# Editing a minibinder against the extended synaptotagmin-2 C2 domain

The binder covers a stretch of β-strands and adjoining loops on the C2 domain of mouse extended synaptotagmin-2. This surface offers backbone groups for strand pairing, a broad spread of nonpolar side chains and an acidic patch.

Target sequence: VLADIRADKDQASDGLSSALLILYLDSARNLPSGKKINSNPNPLVQMSVGHKAQESKIRYKTSEPVWEENFTFFIHNPRRQDLEVEVKDEQHQCSLGSLRIPLSQLLTSDNMTINQRFQLSN

Starting binder, 86 residues: GLSREARLVERAFLLLFDFRRQARRGASEAVLDRILDEGEAIVRELLGRATPNAAIMVDHADSIFRRRRAGDVGERLFTIHLLPLD

Modelled complex:
Amino acid sequence: VLADIRADKDQASDGLSSALLILYLDSARNLPSGKKINSNPNPLVQMSVGHKAQESKIRYKTSEPVWEENFTFFIHNPRRQDLEVEVKDEQHQCSLGSLRIPLSQLLTSDNMTINQRFQLSN
Amino acid sequence: GLSREARLVERAFLLLFDFRRQARRGASEAVLDRILDEGEAIVRELLGRATPNAAIMVDHADSIFRRRRAGDVGERLFTIHLLPLD
């Protein structure tokens, strides 16, 4: 009984208190047109966890940008932190869509990995 | 700081991402093989450690490196991996 309780406590308190988040940003499709004259946006992606943020390079005049960039974040509490993603239009200074991924979702994913296309929210 | 194992895993992921980029851009077989050789060496070292991270890297290497044909790289917005540090 005591050994079982200690094992459960150790697993809950120690195993996942910190982690390295490794991202690969590939591409996007069907981004909204800019507000002016149906022009294509100049998209970039802002990724953040807590107060730390990183941005992709800007792609120009495209609703289907290809970035092929990787990013790394040090994560202090993967059970409670989220990855926030916003696709922005540098030309019109507006959001083209966003999404939020709880890092706890990765903790339950196969091999702690998600490799997919995500639907952006407006 | 990162442990040695965590640094090896991170490096291996960065090589796999570079392989995807280079393959999409039509890099030569020599360039692609060099990336595979470096990544395989890292995965071999990790497998000697009998850790879950080594198994993840073998699975990713098979998924990406064996698919060298155009169009087999896949279209993804993100690949997101959480590497535990303890």
């Amino acid at each position: 009984v005591l050994a079982d309780i200690r094992a459960d406590k150790d697993q809950a308190s120690d195993g996942l208190s910190s982690a390295l988040l490794i991202l690969y940003l590939d591409s996007a499709r069907n981004l909204p047109s800019g507000k002016k004259i149906n022009s294509n946006p100049n998209p970039l992606v802002q990724m953040s966890v807590g107060h730390k943020a990183q941005e992709s390079k800007i792609r120009y005049k495209t609703s289907e940008p290809v970035w092929e960039e990787n990013f790394t974040f040090f994560i202090h509490n993967p059970r409670r932190q989220d990855l926030e993603v916003e696709v922005k239009d540098e030309q019109h200074q507006c959001s083209l869509g966003s999404l939020r991924i709880p890092l706890s979702q990765l903790l339950t994913s196969d091999n702690m990995t998600i490799n997919q296309r995500f639907q952006l929210s407006n | 700081g990162l442990s040695r194992e965590a640094r090896l895993v991170e490096r291996a992921f960065l090589l796999l991402f570079d392989f995807r980029r280079q393959a999409r851009r039509g890099a030569s077989e020599a360039v692609l093989d060099r990336i595979l050789d470096e990544g395989e060496a890292i995965v071999r070292e990790l497998l000697g450690r009998a850790t879950p991270n080594a198994a993840i890297m073998v699975d990713h290497a098979d998924s990406i490196f064996r698919r060298r044909r155009a169009g087999d790289v896949g279209e993804r917005l993100f690949t997101i991996h959480l590497l535990p540090l303890d």

Binder residues 78 to 84 form a strand that hydrogen-bonds to the target backbone on both sides, along L20 to Y24 and M112 to Q116. The binder's first helix lies across target L20, I22, Y24 and N70 and reaches the acidic D26 and E68, while its third helix sits by target N111 and T113.

Each candidate makes one edit to the running best binder and is compared with it. All structures and outcomes here are computed predictions, plausible but untested by experiment.

## Candidate 1: R to E at position 25

Changing R to E at position 25 is expected to hurt badly. Binder R25, in the first helix, forms a salt bridge with target E68. Glutamate would bring like charges together, which may explain why no reliable binding pose emerges.

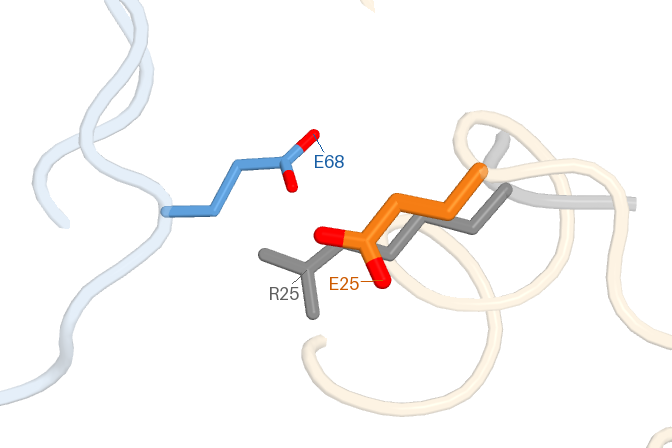
R to E at position 25 beside target E68, with the old side chain gray, the new one orange and the target blue. Only one of the repeated predictions is pictured each time, with dashes for its possible hydrogen bonds; a bond that most other predictions lack is treated as absent in the text.

## Candidate 2: E to V at position 10

With E to V at position 10, predicted affinity rises, and the edit is kept. Binder E10 rests against the nonpolar target L20 and I22, which valine only grazes. Removing a charge from this greasy patch probably helps. Elsewhere, binder R76 gains salt bridges to target D26 and E68, while binder R24 loses its bridge to the latter.

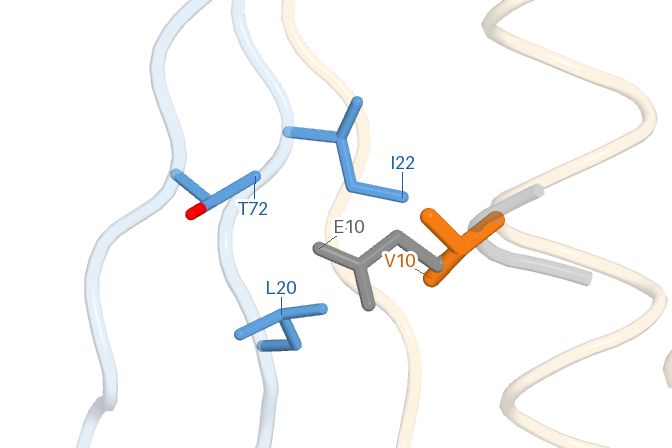
E to V at position 10, with target L20, I22 and T72.

## Candidate 3: R to P at position 76

The candidate with R to P at position 76 scores below the running best. This binder loop residue gives up its salt bridges to target D26 and E68 and instead leans on target N115 and Q116. Lost charge pairing is a likely cost, even though binder R24 regains target E68.

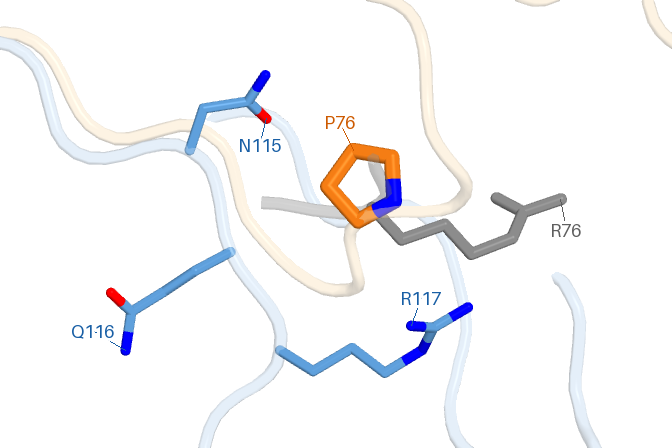
R to P at position 76 near target N115, Q116 and R117, with the old binder laid onto the new pose.

## Candidate 4: L to R at position 85

Predicted affinity falls sharply with L to R at position 85. Just beyond the strand, binder L85 makes a backbone hydrogen bond to target S18 and nestles against target A19, L20 and F74. The variant has no dependable pose, suggesting that this nonpolar site tolerates a charge poorly.

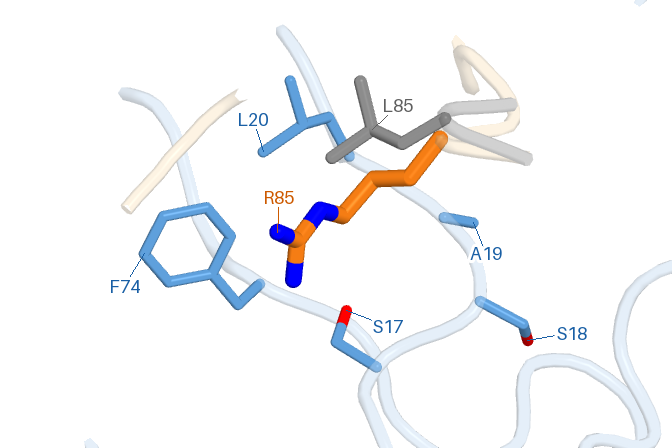
L to R at position 85, with target S18, A19, L20 and F74.

## Candidate 5: L to K at position 47

Changing L to K at position 47 is expected to help greatly, and K47 joins V10 in the running best. Neither side chain keeps steady contact with the target from this binder loop. Binder L2, V10 and F17 gain packing against target L20, I22 and L23 respectively, while binder H81 loses some contacts. These distant shifts do not clearly explain so large a gain.

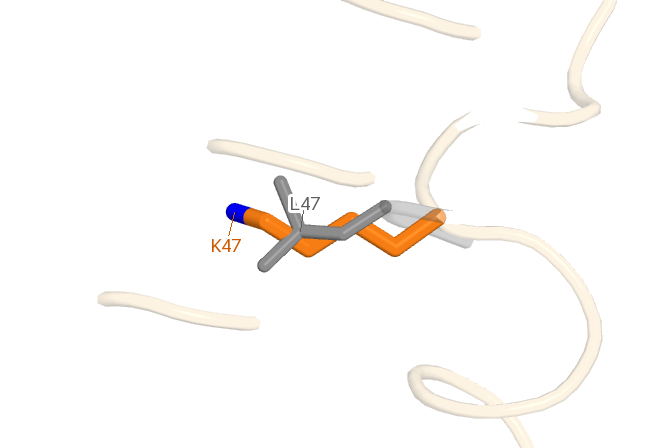
L to K at position 47, with no target residue close enough to draw.

## Candidate 6: M to L at position 57

M to L at position 57 is predicted to be harmless but brings no gain, so it is not kept. Binder M57, in the third helix, rests on target M112, whereas leucine only brushes target N111 to T113. The methionine contact appears to matter little.

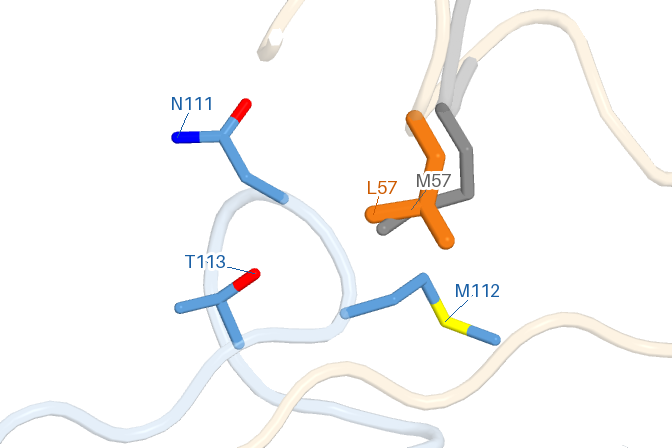
M to L at position 57, with target N111, M112 and T113.

## Candidate 7: F to R at position 17

F to R at position 17 is predicted to be very harmful. From the first helix, binder F17 covers target I22, L23, Y24 and N70. With arginine, the binder cannot be placed reliably, probably because a flexible, charged side chain is a poor match for this largely nonpolar surface.

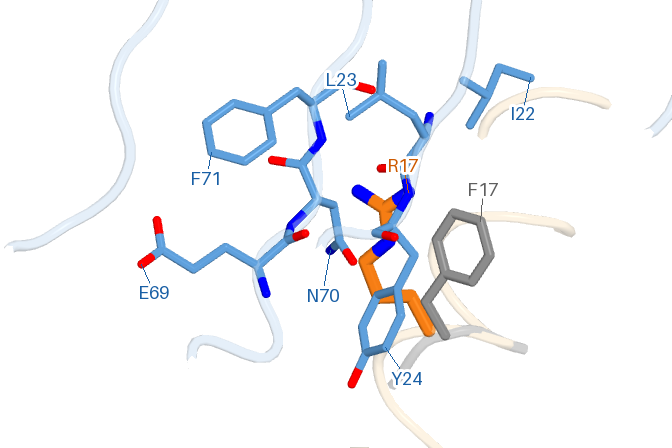
F to R at position 17, laid onto the earlier pose beside target I22, L23, Y24 and N70.

## Candidate 8: H to L at position 81

Predicted affinity holds about steady with H to L at position 81, so binder H81 stays. Leucine keeps the backbone hydrogen bond to target I22 and adds packing there, but loses the hydrogen bond to target T113. These changes may offset each other.

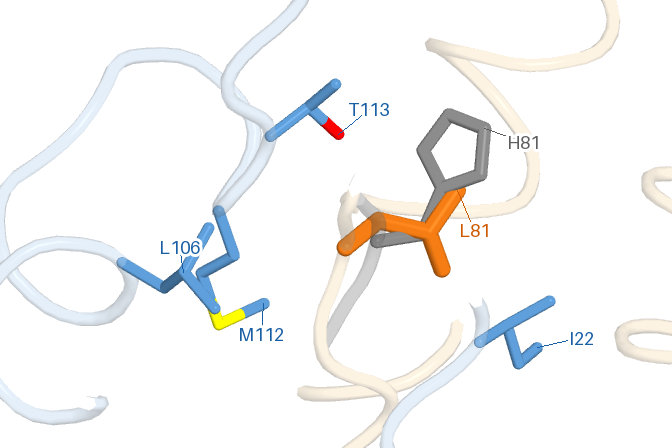
H to L at position 81, with target I22, L106, M112 and T113.

## Candidate 9: L to K at position 85

With L to K at position 85, the candidate scores far below the running best. No trustworthy pose replaces leucine's fit against target A19, L20 and F74. Lysine behaves like arginine, strengthening the inference that positive charge is unwelcome here.

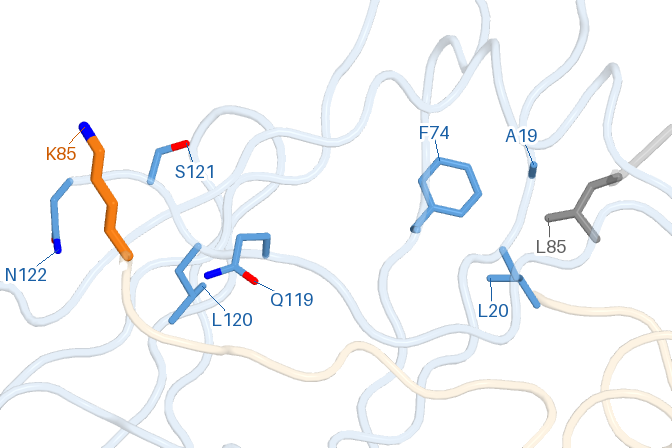
L to K at position 85, laid onto the earlier pose with target A19, L20 and F74.

## Candidate 10: H to Y at position 60

H to Y at position 60 is expected to make little difference and is not carried forward. Binder H60 hydrogen-bonds to target N111. Tyrosine loses that bond but lies against target N111 and T113, so either ring seems adequate on this side of the third helix.

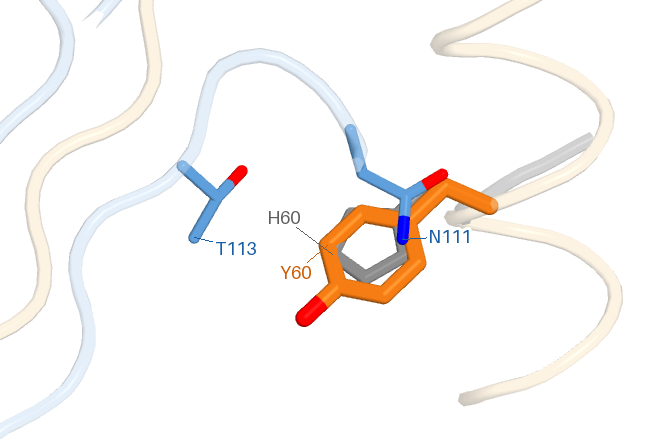
H to Y at position 60, with target N111 and T113.

## Candidate 11: V to F at position 10

Predicted affinity falls steeply with V to F at position 10. Binder V10 touches target I22, and phenylalanine also reaches target L20 and T72. However, binder L2 and L14 lose their packing against target L20 and N70. The bulky ring may disturb its neighbours' fit, so extra contact at one position need not improve the whole.

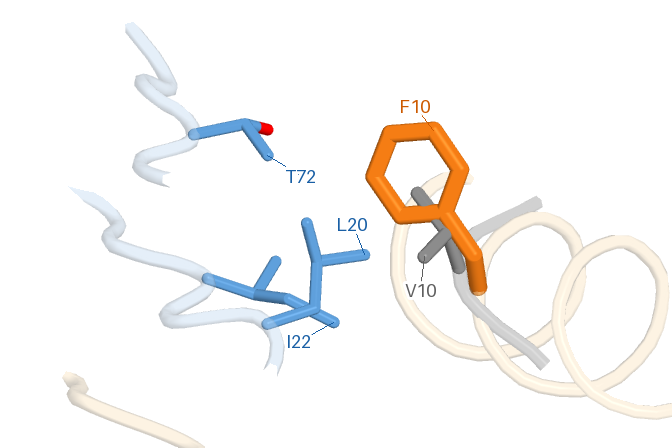
V to F at position 10, with target L20, I22 and T72.

## Candidate 12: F to L at position 17

Changing F to L at position 17 is expected to hurt severely. The ring lying across target I22, L23, Y24 and N70 is gone, and the pose becomes uncertain. Since leucine is also nonpolar, the site probably depends on phenylalanine's size and flat shape.

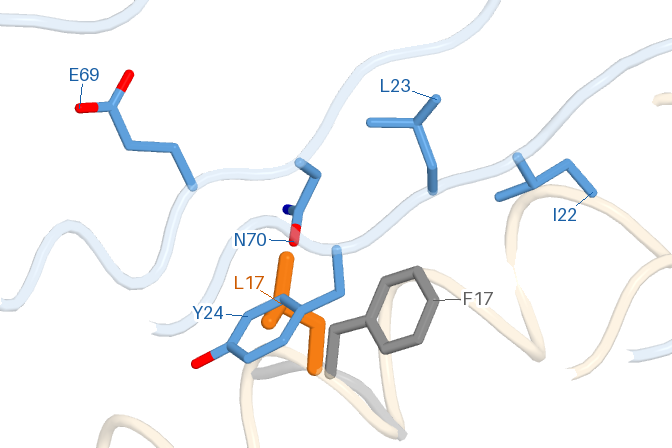
F to L at position 17, laid onto the earlier pose beside target I22, L23, Y24 and N70.

## Candidate 13: T to L at position 79

T to L at position 79 is predicted to be strongly harmful. This binder strand residue keeps its backbone hydrogen bond to target Y24 but loses its hydrogen bond and packing with target N115. The pose shifts, and binder R76 lets go of target D26. Threonine's compact, hydroxyl-bearing side chain may help seat the strand.

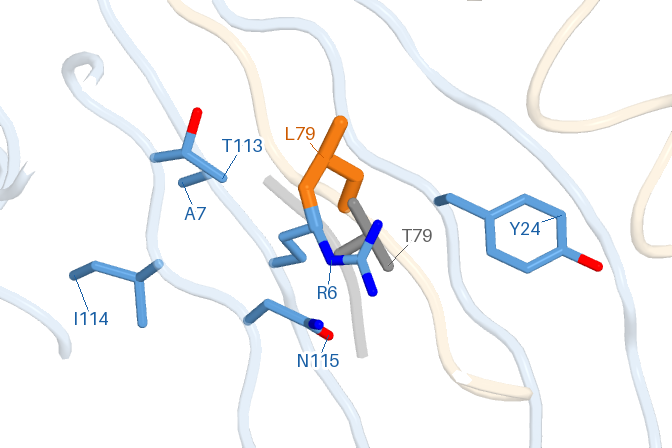
T to L at position 79, with target Y24, T113, I114 and N115.

## Candidate 14: F to A at position 78

F to A at position 78 scores about level with the running best and is not adopted. Binder F78 contacts target L23, Y24, L25 and F118. Alanine retains only the packing against target F118 and the backbone hydrogen bond to target Q116. The contacts do not explain why losing the ring costs so little.

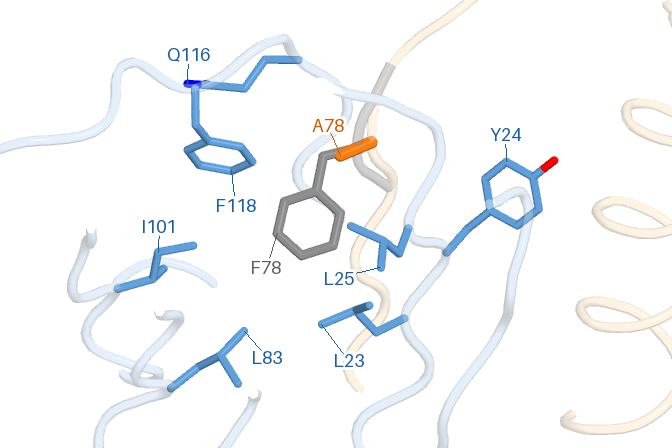
F to A at position 78, with target L23, Y24, L25, Q116 and F118.

## Candidate 15: I to W at position 56

With I to W at position 56, predicted affinity falls a long way. Binder I56, in the third helix, sits against target N111 and M112. Tryptophan yields no convincing pose, perhaps because its large ring cannot fit there.

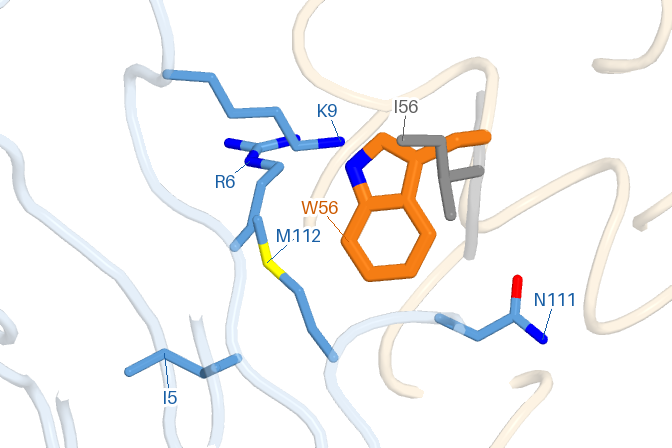
I to W at position 56, with target residues including N111 and M112.

## Candidate 16: R to V at position 76

R to V at position 76 scores far below the running best. The salt bridges to target D26 and E68 disappear, and the binder shifts, bringing valine to target F118 and L120 and losing first-helix contacts with target I22 and N70. As with proline, the result suggests that arginine anchors this loop to the acidic patch.

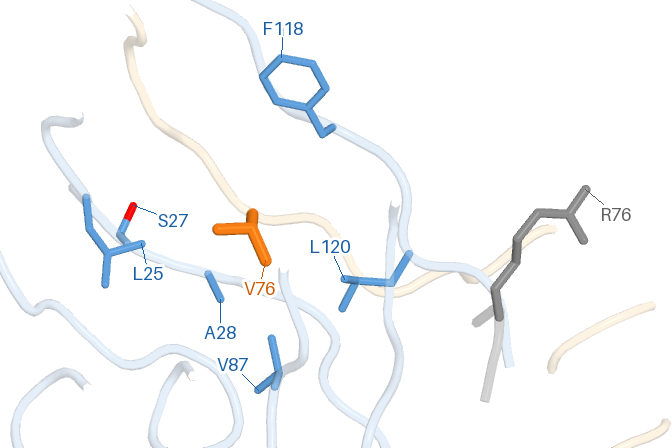
R to V at position 76 near target F118 and L120, with the old binder laid onto the new pose.

## The resulting design

The overall best is candidate 5, which carries E to V at position 10 and L to K at position 47. It scores far above the starting design, and its interface is predicted with confidence.

Final sequence: GLSREARLVVRAFLLLFDFRRQARRGASEAVLDRILDEGEAIVRELKGRATPNAAIMVDHADSIFRRRRAGDVGERLFTIHLLPLD

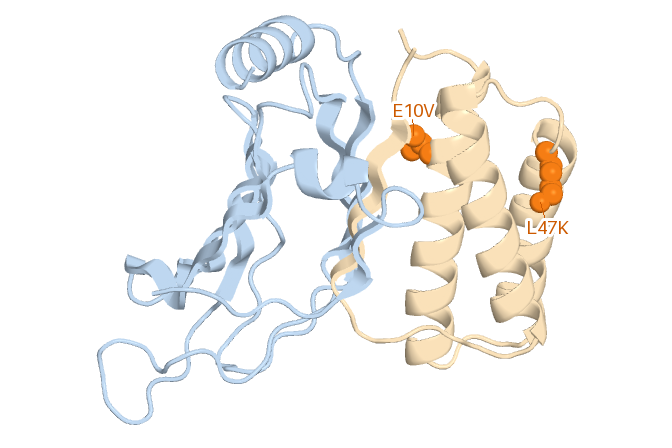
The whole final complex, with the target pale blue, the binder pale orange and the edited binder side chains V10 and K47 as orange spheres.

## What this target wants from a binder

The predictions favor a strand paired with the target backbone on both sides, supported by a few well-matched side chains. The nonpolar anchors are an aromatic ring at binder position 17, over target I22 and Y24, and leucine at binder position 85, against target L20 and F74. The polar anchors are threonine at binder position 79, bonding to target N115, and arginines at binder positions 25 and 76, facing the target's acidic patch.

On the binder, they also favor a small nonpolar residue at 10, isoleucine over tryptophan at 56 and, for unclear reasons, lysine at 47. Positions 57, 60, 78 and 81 each tolerate the one substitution tried. The changes to avoid are bulky rings at 10 or 56, positive charge at 85, negative charge at 25, and loss of the ring at 17, the arginine at 76 or the threonine at 79.